# A nanobody against SufD, mutation by mutation

How can a protein grip a surface that water already satisfies? This site on the FeS assembly protein SufD from Katanobacteria consists largely of strands and loops rich in serine, glycine and charged residues. A binder must replace the hydrogen bonds it takes from water while finding something to pack against. All structures and outcomes here came from computation, with none measured by experiment.

Target sequence: MKKELITFGATDVVTVSPVENTLFIIDYQAWHAKKQLEVLLAQEGVSCQIICAYKLLPNQILDLVTRVTHIAPNTSCDTKVRGVLYDKAKSTYIGEIVIDSRAQGSSSYLENAALVIGSATHNHTEPILKIEADDVSASHSSFTGRIDAGLLYYLQSRGMAITQAEKLLAKAFLASVGV

Starting nanobody: QVQLQESGGGLVQAGGSLRLSCAASGNIDNIWRMGWYRQAPGKERELVASISKKGRTYYADSVKGRFTISRDNAKNTVYLQMNSLKPEDTAVYYCAARVRPPPPDGFFFRGPYDYWGQGTQVTVSS

Structure prediction before any mutation:
């Protein structure tokens, strides 16, 4: 599977139209503007994956949109977003799945999860599904939560400082998408 | 839990025909799409053909006009009729199934299909 790194840089919108199976890796680089990745699946039978694992240090902001548009039949995309938020971090993620009436036999799956470690954080997630074909499979899931207190207590009872335990669990959480 | 069992593989001369079968069992009510992948030595697994529960088909360009996928919904079995076989068609052929909704799992890098068979060898000799 081809791998493509999406850094955006000074560009706010990146549009790609893969002609072969591709993994897109969104690399967070402390952006201050809204960033949008548009993936156009216009070649029949092409599958792609999108991953974004990000860590928002105190006061950092992520404002991200992914839009996957299935144009050709029998296309697929699997989107996974994972974030860890520290003090006063703000994340906004809009995940859009568009399946055109022509894109019969296509599938699209979007999973977004955020782990809140800091306080005074803001996390907003919005899924958008625009499905115009009927022989398709599309779904999304979204989760926001804090570290389980029982697990944190267990690690501390084994001699791990609270910050060390938090770092370990944050690393494991982000690794679930292959950072 | 879905189990997929391929059959019908074997050795055939170039220009010949072969018919693969894939029977689905277990919790099959949610199967939405089934298909065939193949993997030749040293190559990545590639989608060959697929068919939805409604009968919508897809074929890779390399097999269009030579291969036909069909489905018996009552038996939850798909067939791949392979005609005009070429040595380039030599591969392990895998049956795959997509369910709706996708099963909950913690696996990362899930492909477009949820369940896979063990594979059946097809060898085309010149």
């Amino acid at each position: 599977m081809k791998k493509e790194l999406i850094t955006f840089g000074a560009t706010d919108v990146v549009t790609v139209s893969p002609v072969e199976n591709t993994l897109f890796i969104i690399d967070y680089q402390a952006w201050h503007a809204k960033k949008q990745l548009e993936v156009l699946l216009a070649q029949e039978g092409v599958s792609c994956q999108i991953i974004c694992a990000y860590k928002l240090l105190p006061n950092q902001i992520l404002d991200l949109v992914t839009r996957v548009t299935h144009i050709a039949p029998n296309t697929s995309c699997d989107t996974k977003v994972r974030g860890v938020l520290y003090d006063k971090a703000k994340s906004t993620y809009i995940g859009e799945i568009v399946i055109d009436s022509r894109a019969q036999g296509s599938s699209s799956y979007l999973e977004n999860a955020a782990l809140v470690i800091g306080s005074a954080t803001h996390n907003h997630t919005e899924p958008i599904l625009k499905i115009e074909a009927d022989d398709v499979s599309a779904s999304h899931s979204s989760f926001t939560g804090r570290i389980d207190a029982g697990l944190l207590y267990y690690l501390q009872s084994r001699g791990m400082a609270i910050t060390q335990a938090e770092k370990l669990l944050a690393k494991a959480f982000l690794a679930s998408v292959g950072v | 839990q879905v189990q997929l069992q391929e059959s019908g593989g074997g050795l055939v001369q170039a220009g010949g025909s072969l018919r693969l079968s894939c029977a689905a069992s277990g919790n099959i009510d949610n199967i939405w799409r089934m298909g065939w992948y193949r993997q030749a030595p040293g190559k990545e697994r590639e989608l060959v053909a697929s068919i939805s529960k409604k009968g919508r088909t897809y074929y890779a360009d390399s097999v269009k006009g030579r291969f036909t996928i069909s489905r018996d919904n009552a038996k939850n079995t798909v067939y791949l009729q392979m005609n005009s076989l070429k040595p380039e068609d030599t591969a392990v052929y895998y049956c795959a199934a997509r369910v709706r909704p996708p099963p909950p799992d913690g696996f990362f890098f899930r492909g477009p299909y949820d369940y896979w068979g063990q594979g059946t060898q097809v060898t085309v000799s010149s």

Numbering runs sequentially along each chain, without an antibody scheme. Each trial mutated the best design so far, the incumbent, and was compared with it.

## Trial 1: Arg98 to Trp and Arg110 to Gly

This CDR3 pair was predicted to be harmful. The binder's Arg98 had only grazed target Ser107, and Arg110 target Gln49 and Asp78. The variant could not be placed confidently. Losing positive charge near an aspartate may have mattered, but such faint contacts explained little.

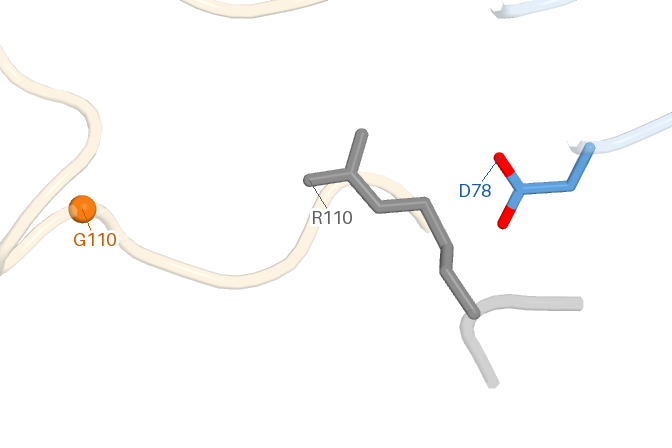
Arg110 to Gly near target Asp78, overlaid on the earlier pose, with the old side chain gray, the new orange and target residues blue. These views use one predicted model apiece and draw its polar contacts as dashes; the discussion ignores those that don't recur across predictions.

## Trial 2: Tyr58 to Arg and Phe107 to Glu

The result was inferior by the score. In CDR2, Tyr58 had rested against target Glu44, Gly45 and Asn74, while Phe107 in CDR3 had brushed target Lys80. Although both new charges looked complementary to their neighbors, no reliable pose emerged.

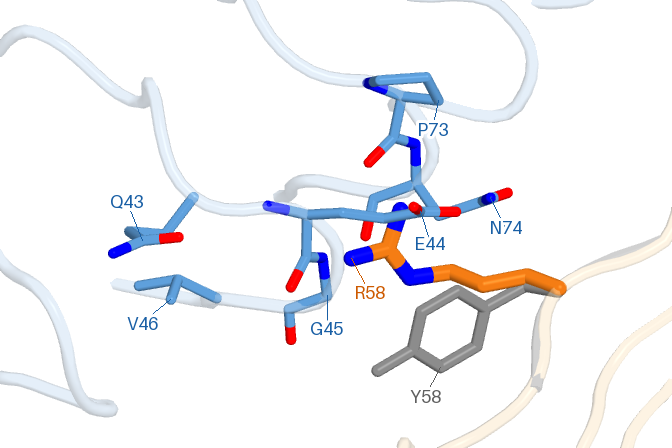
Tyr58 to Arg, overlaid on the earlier pose, near target Glu44, Gly45 and Asn74.

## Trial 3: Lys54 to Ser

The prediction for this mutation was harmful. Lys54 in CDR2 had formed a salt bridge with target Asp134 and leaned on Asp135. Short, neutral serine probably could not serve this acidic loop as lysine had, and the variant's placement was uncertain.

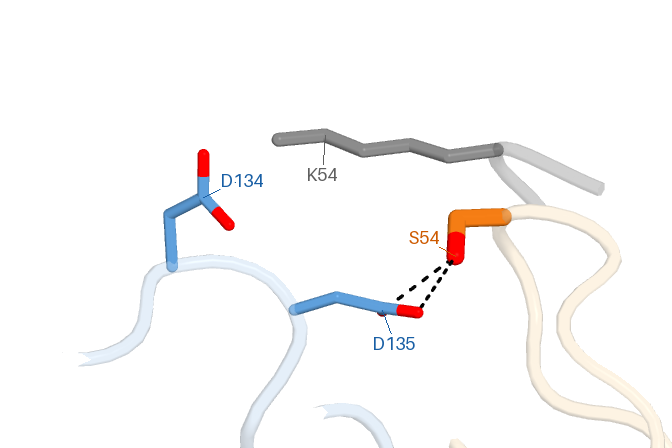
Lys54 to Ser beside target Asp134 and Asp135.

## Trial 4: Tyr58 to Arg and Gly111 to Gln

By the score, this variant was inferior. The binder again lost its ring against target Glu44, Gly45 and Asn74, and CDR3's Gly111, barely in reach of target Gln49, gained a side chain. The pose was unresolved. Suspicion fell on Arg58, shared with trial 2, though it was never tested alone.

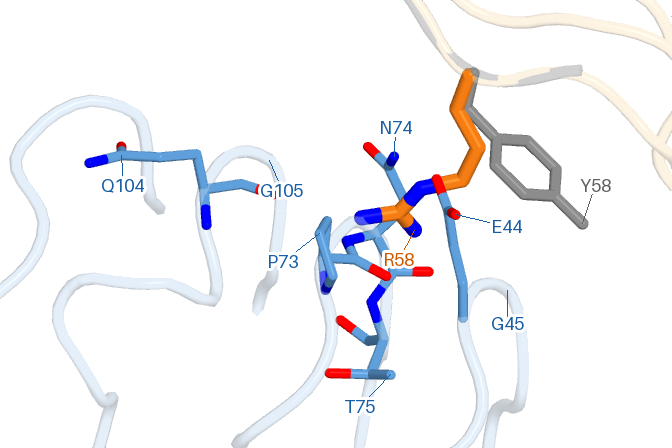
Tyr58 to Arg, overlaid on the earlier pose, near target Glu44, Gly45, Asn74 and Gln104.

## Trial 5: Thr57 to Lys

Lysine here was predicted to be harmful. Thr57 in CDR2 had made only glancing contact with target Asn74, which did not explain why the variant lacked a dependable pose. The starting design remained the incumbent.

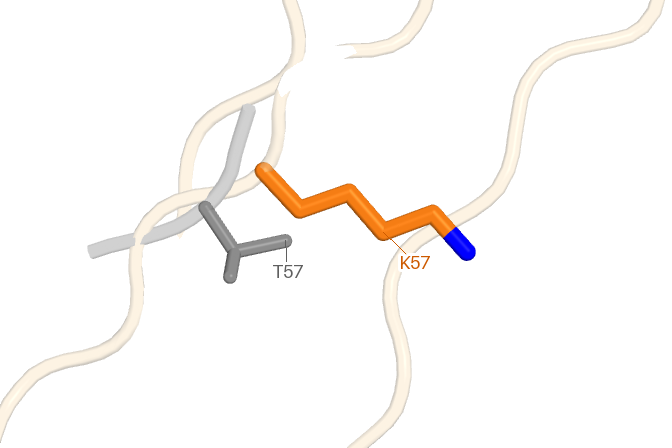
Thr57 to Lys, with no target residue close enough to draw.

## Trial 6: Trp32 to Phe and Arg56 to Thr

This pair was far superior by the score and became the incumbent. In CDR1, Phe32 covered the same target patch as tryptophan, Gly105 to Ser107 and Asp135 to Ser137, but gave up the hydrogen bond to Asp135. In CDR2, Thr56 supplied a bond to that aspartate and extended arginine's packing on target Gln104 to Gly105.

The pose shifted, and the binder's Lys54 exchanged its salt bridge for a hydrogen bond to the target's Asp134 backbone. Smaller side chains may have let the loops settle better, but this trial could not apportion the credit.

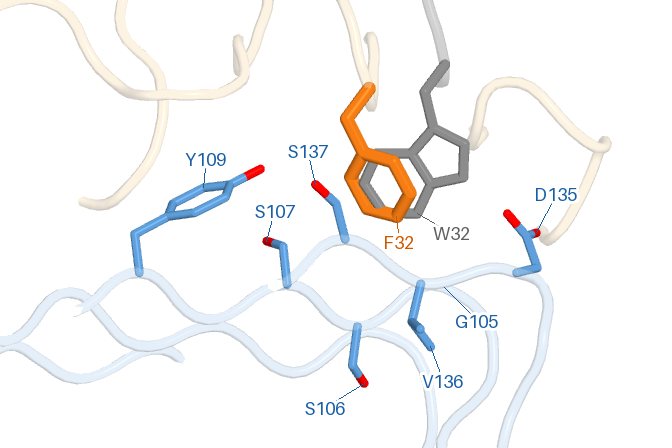
Trp32 to Phe against target Gly105 to Ser107 and Asp135 to Ser137.

## Trial 7: Thr57 to Ile

Isoleucine was predicted to be harmless, with no real gain, so the incumbent stayed. The binder's residue 57 now bonded to target Asn74 through its backbone, and did so with either side chain. Both are branched at the beta carbon, unlike lysine, which may suit the local backbone.

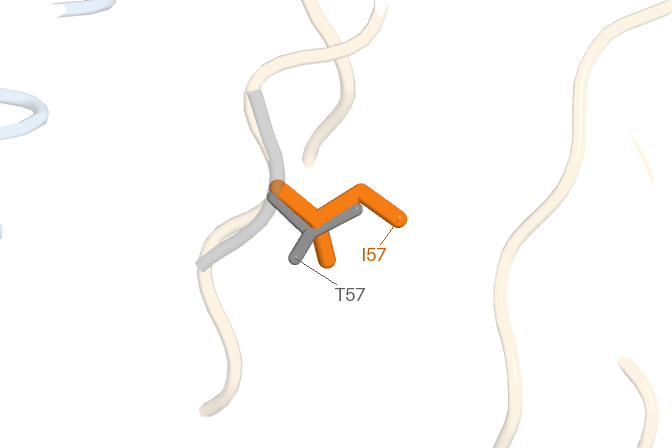
Thr57 to Ile, with no target residue near enough to show.

## Trial 8: Thr56 to Tyr

This mutation proved far inferior by the score. Tyrosine added packing on target Pro73, but its hydrogen bond to Asp135 came from the backbone, and the binder's Thr57 lost its bond to target Asn74. The ring probably disturbed a snug CDR2 arrangement, despite touching more of the target.

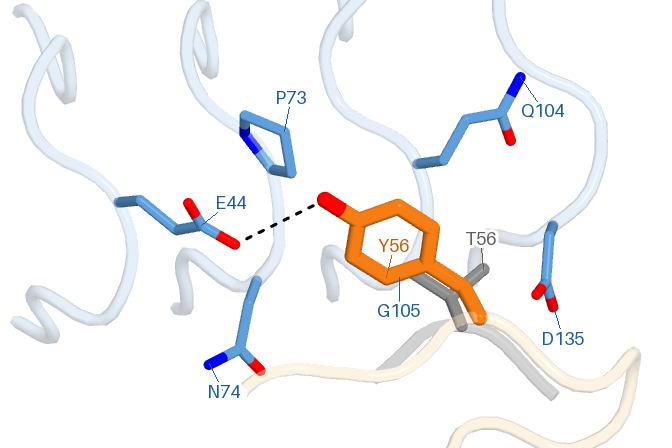
Thr56 to Tyr among target Pro73, Asn74, Gln104, Gly105 and Asp135.

## Trial 9: Phe32 to Trp and Pro102 to Leu

Together these were predicted to be harmful. Trp32 kept most of phenylalanine's patch but lost target Asp135. In CDR3, Pro102 had lain against target Tyr109, whereas leucine found no lasting partner. The pose moved, and new packing by the binder's Phe107 on target Leu115 and Phe143 evidently did not compensate.

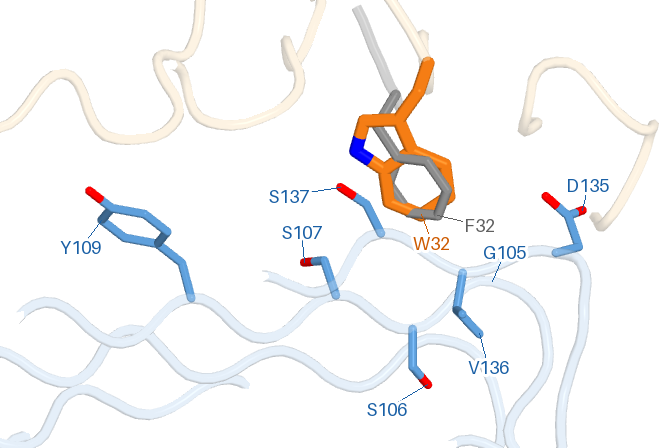
Phe32 to Trp near target Ser107, Tyr109, Asp135 and Ser137.

## Trial 10: Phe32 to Tyr and Arg98 to Asn

The pair was predicted to be very harmful. In the incumbent, Arg98 formed a salt bridge with target Asp78, hydrogen-bonded to Ser107 and lay against Tyr109. Asparagine lacks that charge and reach, while Tyr32 added a hydroxyl to the ring covering target Gly105 to Ser107. Either could explain the absence of a credible pose.

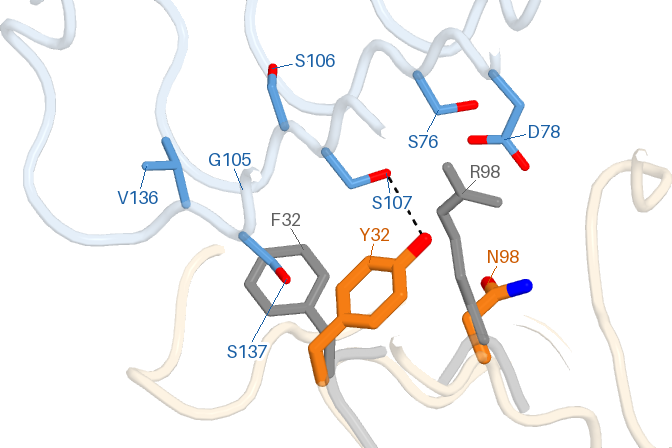
Phe32 to Tyr and Arg98 to Asn near target Asp78, Ser107 and Val136.

## Trial 11: Phe32 to Val and Pro102 to Leu

The score judged this variant about equal, and the incumbent stood. Val32 touched only target Ser137, and Leu102 again let go of target Tyr109. A new salt bridge from the binder's Arg100 to target Asp78 may have offset those losses. Since trial 9 also carried Leu102, valine appeared better tolerated than tryptophan.

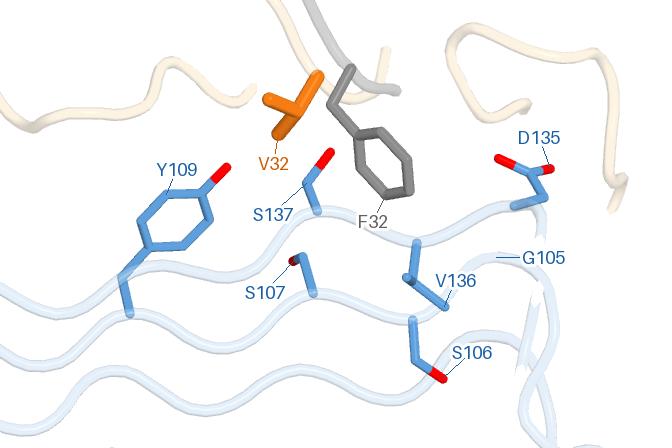
Phe32 to Val near target Ser107, Val136 and Ser137.

## Trial 12: Phe32 to Arg and Phe108 to Tyr

A far inferior design resulted, by the score. Arg32 put a long, charged chain where a ring had covered the target's Gly105 to Ser107. In CDR3, Phe108 had packed against target Gln49 and Lys80, with a backbone bond to Gln49. No trustworthy pose remained to show which mutation was responsible.

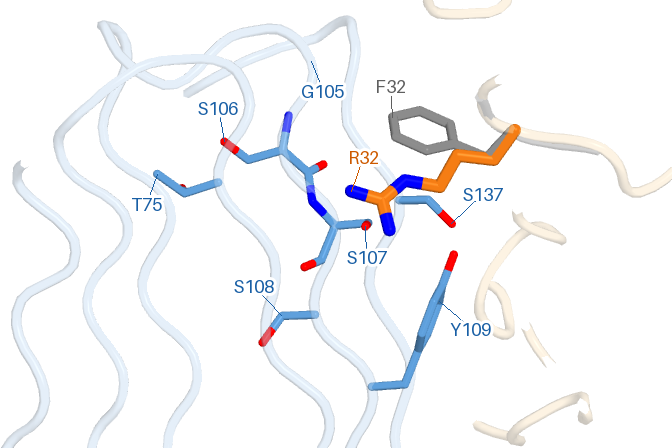
Phe32 to Arg, overlaid on the earlier pose, near target Gly105 to Tyr109 and Ser137.

## Trial 13: Phe32 to Trp

Alone, tryptophan was predicted to be harmful. It lost contact with target Asp135, while the binder's Arg33 and Arg98 lost hydrogen bonds to target Gly105 and Ser107, respectively. The larger ring probably unsettled its neighbors. This isolated an advantage for phenylalanine when Thr56 was present.

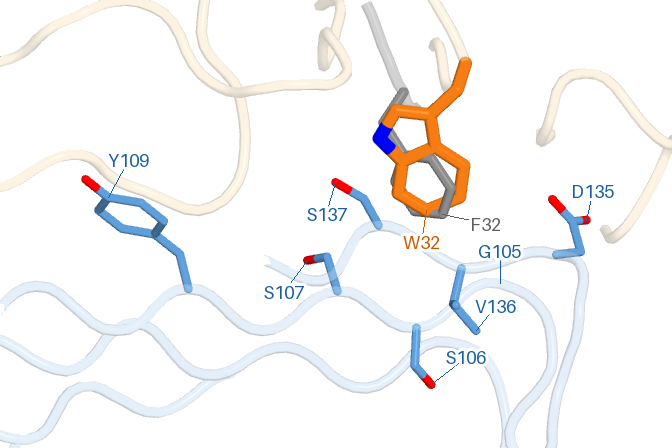
Phe32 to Trp against target Gly105 to Ser107, Val136 and Ser137.

## Trial 14: Ser52 to Thr and Phe107 to Gly

These mutations were predicted to be helpful and were carried forward. Thr52 in CDR2 kept serine's hydrogen bond to target Asp135 and added packing, plausibly through its extra methyl group. Phe107 had lacked a stable partner, whereas Gly107 made a backbone-to-backbone bond with target Gly178, perhaps through added flexibility. The binder's Arg33 also traded its bond to target Asn74 for bonds to Ser76 and Ser107. Neither mutation was tested separately.

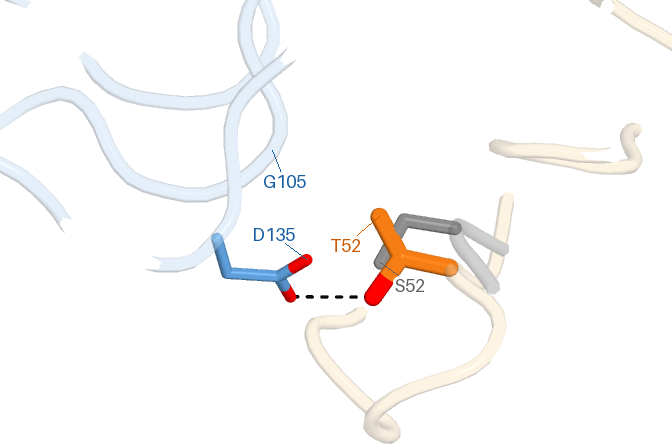
Ser52 to Thr beside target Gly105 and Asp135.

## Trial 15: Thr52 to Glu

Glutamate was far inferior by the score. It replaced a hydroxyl bonded to target Asp135 with a longer, negatively charged side chain. Repulsion between the carboxylates was a likely reason that no convincing pose was found.

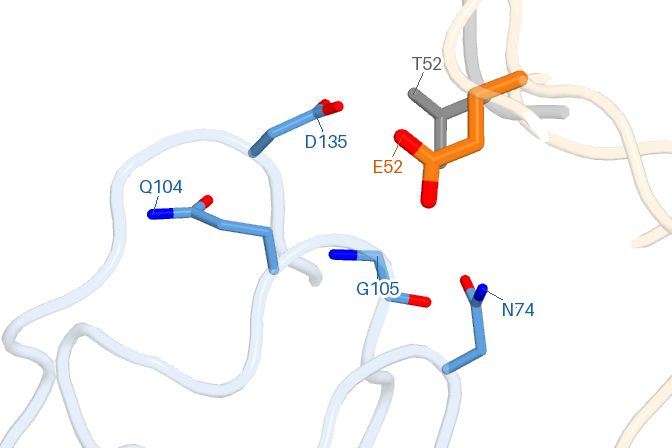
Thr52 to Glu near target Asn74, Gln104, Gly105 and Asp135.

## Trial 16: Thr52 to Glu and Thr56 to Lys

This combination was predicted to be strongly harmful. Both binder threonines had hydrogen-bonded to target Asp135, and with both replaced the pose was undetermined. Lysine's positive charge did not rescue Glu52, though its own effect remained unknown.

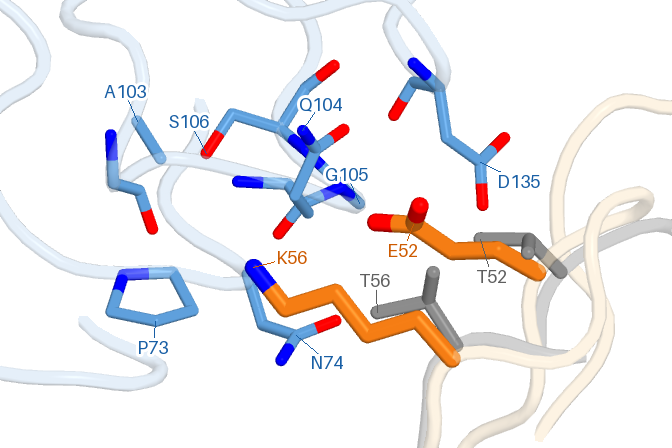
Thr52 to Glu and Thr56 to Lys, overlaid on the earlier pose, near target Gln104, Gly105 and Asp135.

## Trial 17: Phe32 to Trp and Thr56 to Tyr

The score placed this variant as inferior. Trp32 regained its hydrogen bond to target Asp135, but Tyr56 lost threonine's, along with the Gly105 contact, and packed on target Pro73 and Gln104. The binder's Lys54, Thr57 and Arg98 lost their bonds to target Asp134, Asn74 and Asp78, respectively. Extra bulk again seemed to disrupt the surrounding network.

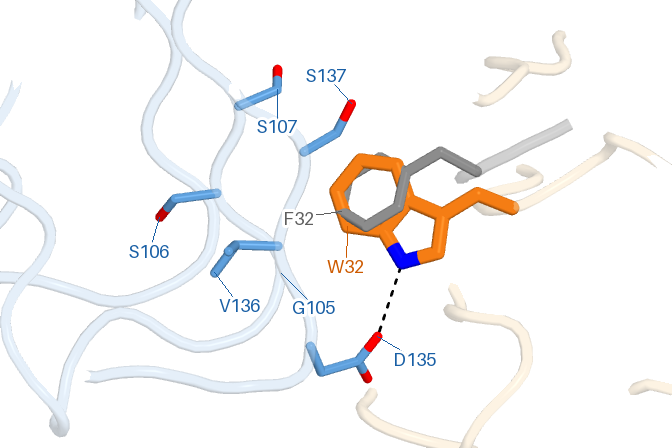
Phe32 to Trp beside target Ser107, Asp135 and Val136.

## Trial 18: Asp114 to Tyr

Tyrosine was superior by the score and gave a new incumbent. Asp114 in CDR3 had no persistent target contact, and Tyr114 merely skimmed target Ser76 and Asp78. The pose shifted, bringing the binder's Arg98 against target Ser107 and Tyr109. The benefit was probably indirect, perhaps from removing a negative charge near Asp78.

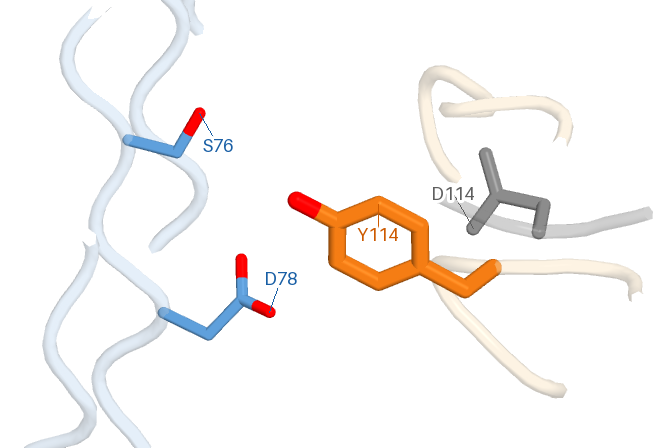
Asp114 to Tyr near target Ser76 and Asp78.

## The resulting design

The best design overall carried Trp32 to Phe, Ser52 to Thr, Arg56 to Thr, Phe107 to Gly and Asp114 to Tyr. It was far superior to the start by the score, with a confidently predicted interface.

Final nanobody: QVQLQESGGGLVQAGGSLRLSCAASGNIDNIFRMGWYRQAPGKERELVASITKKGTTYYADSVKGRFTISRDNAKNTVYLQMNSLKPEDTAVYYCAARVRPPPPDGGFFRGPYYYWGQGTQVTVSS

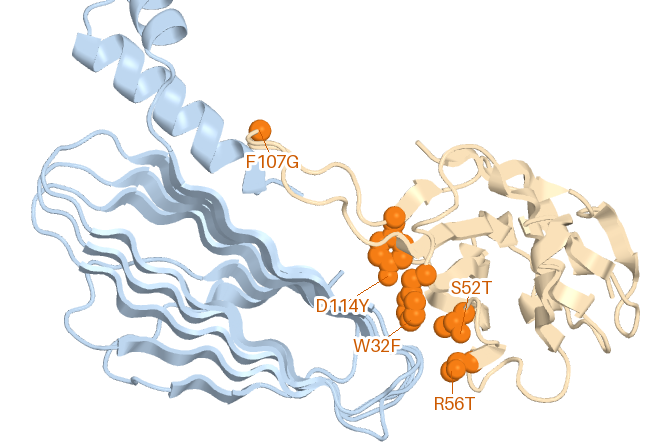
The final complex, with the target pale blue, the binder pale orange and side chains differing from the start as orange spheres.

## What this target wants from a binder

The predictions favored compact hydroxyl side chains at binder positions 52 and 56, both threonines bonded to target Asp135, with Lys54 reaching Asp134. At position 32 they favored a moderately sized nonpolar residue: phenylalanine covered the neighboring patch, and valine was tolerated alongside Leu102. Position 57 bonded through its backbone and accepted threonine or isoleucine, while Tyr58 supplied a ring against target Glu44, Gly45 and Asn74.

Along the strands, the final model used the binder's Arg33 to bond to target Ser76 and Arg98 to pair with Asp78. Binder Arg100, Pro101 and Tyr113 gathered around target Tyr109, and Phe108 met the target's Phe143 and Phe173, though no single mutation tested these roles. Neutral tyrosine was preferred to aspartate at binder position 114, and glycine at 107 was favored together with Thr52.

The predictions argued against glutamate at binder position 52, tyrosine at 56, tryptophan at 32, serine at 54 and lysine at 57. Replacing Tyr58 or Arg98, or putting tyrosine or arginine at 32, also looked risky, though only in paired mutations. Above all, they favored side chains that preserved the hydrogen bonds around the target's acidic loop over those that merely added bulk.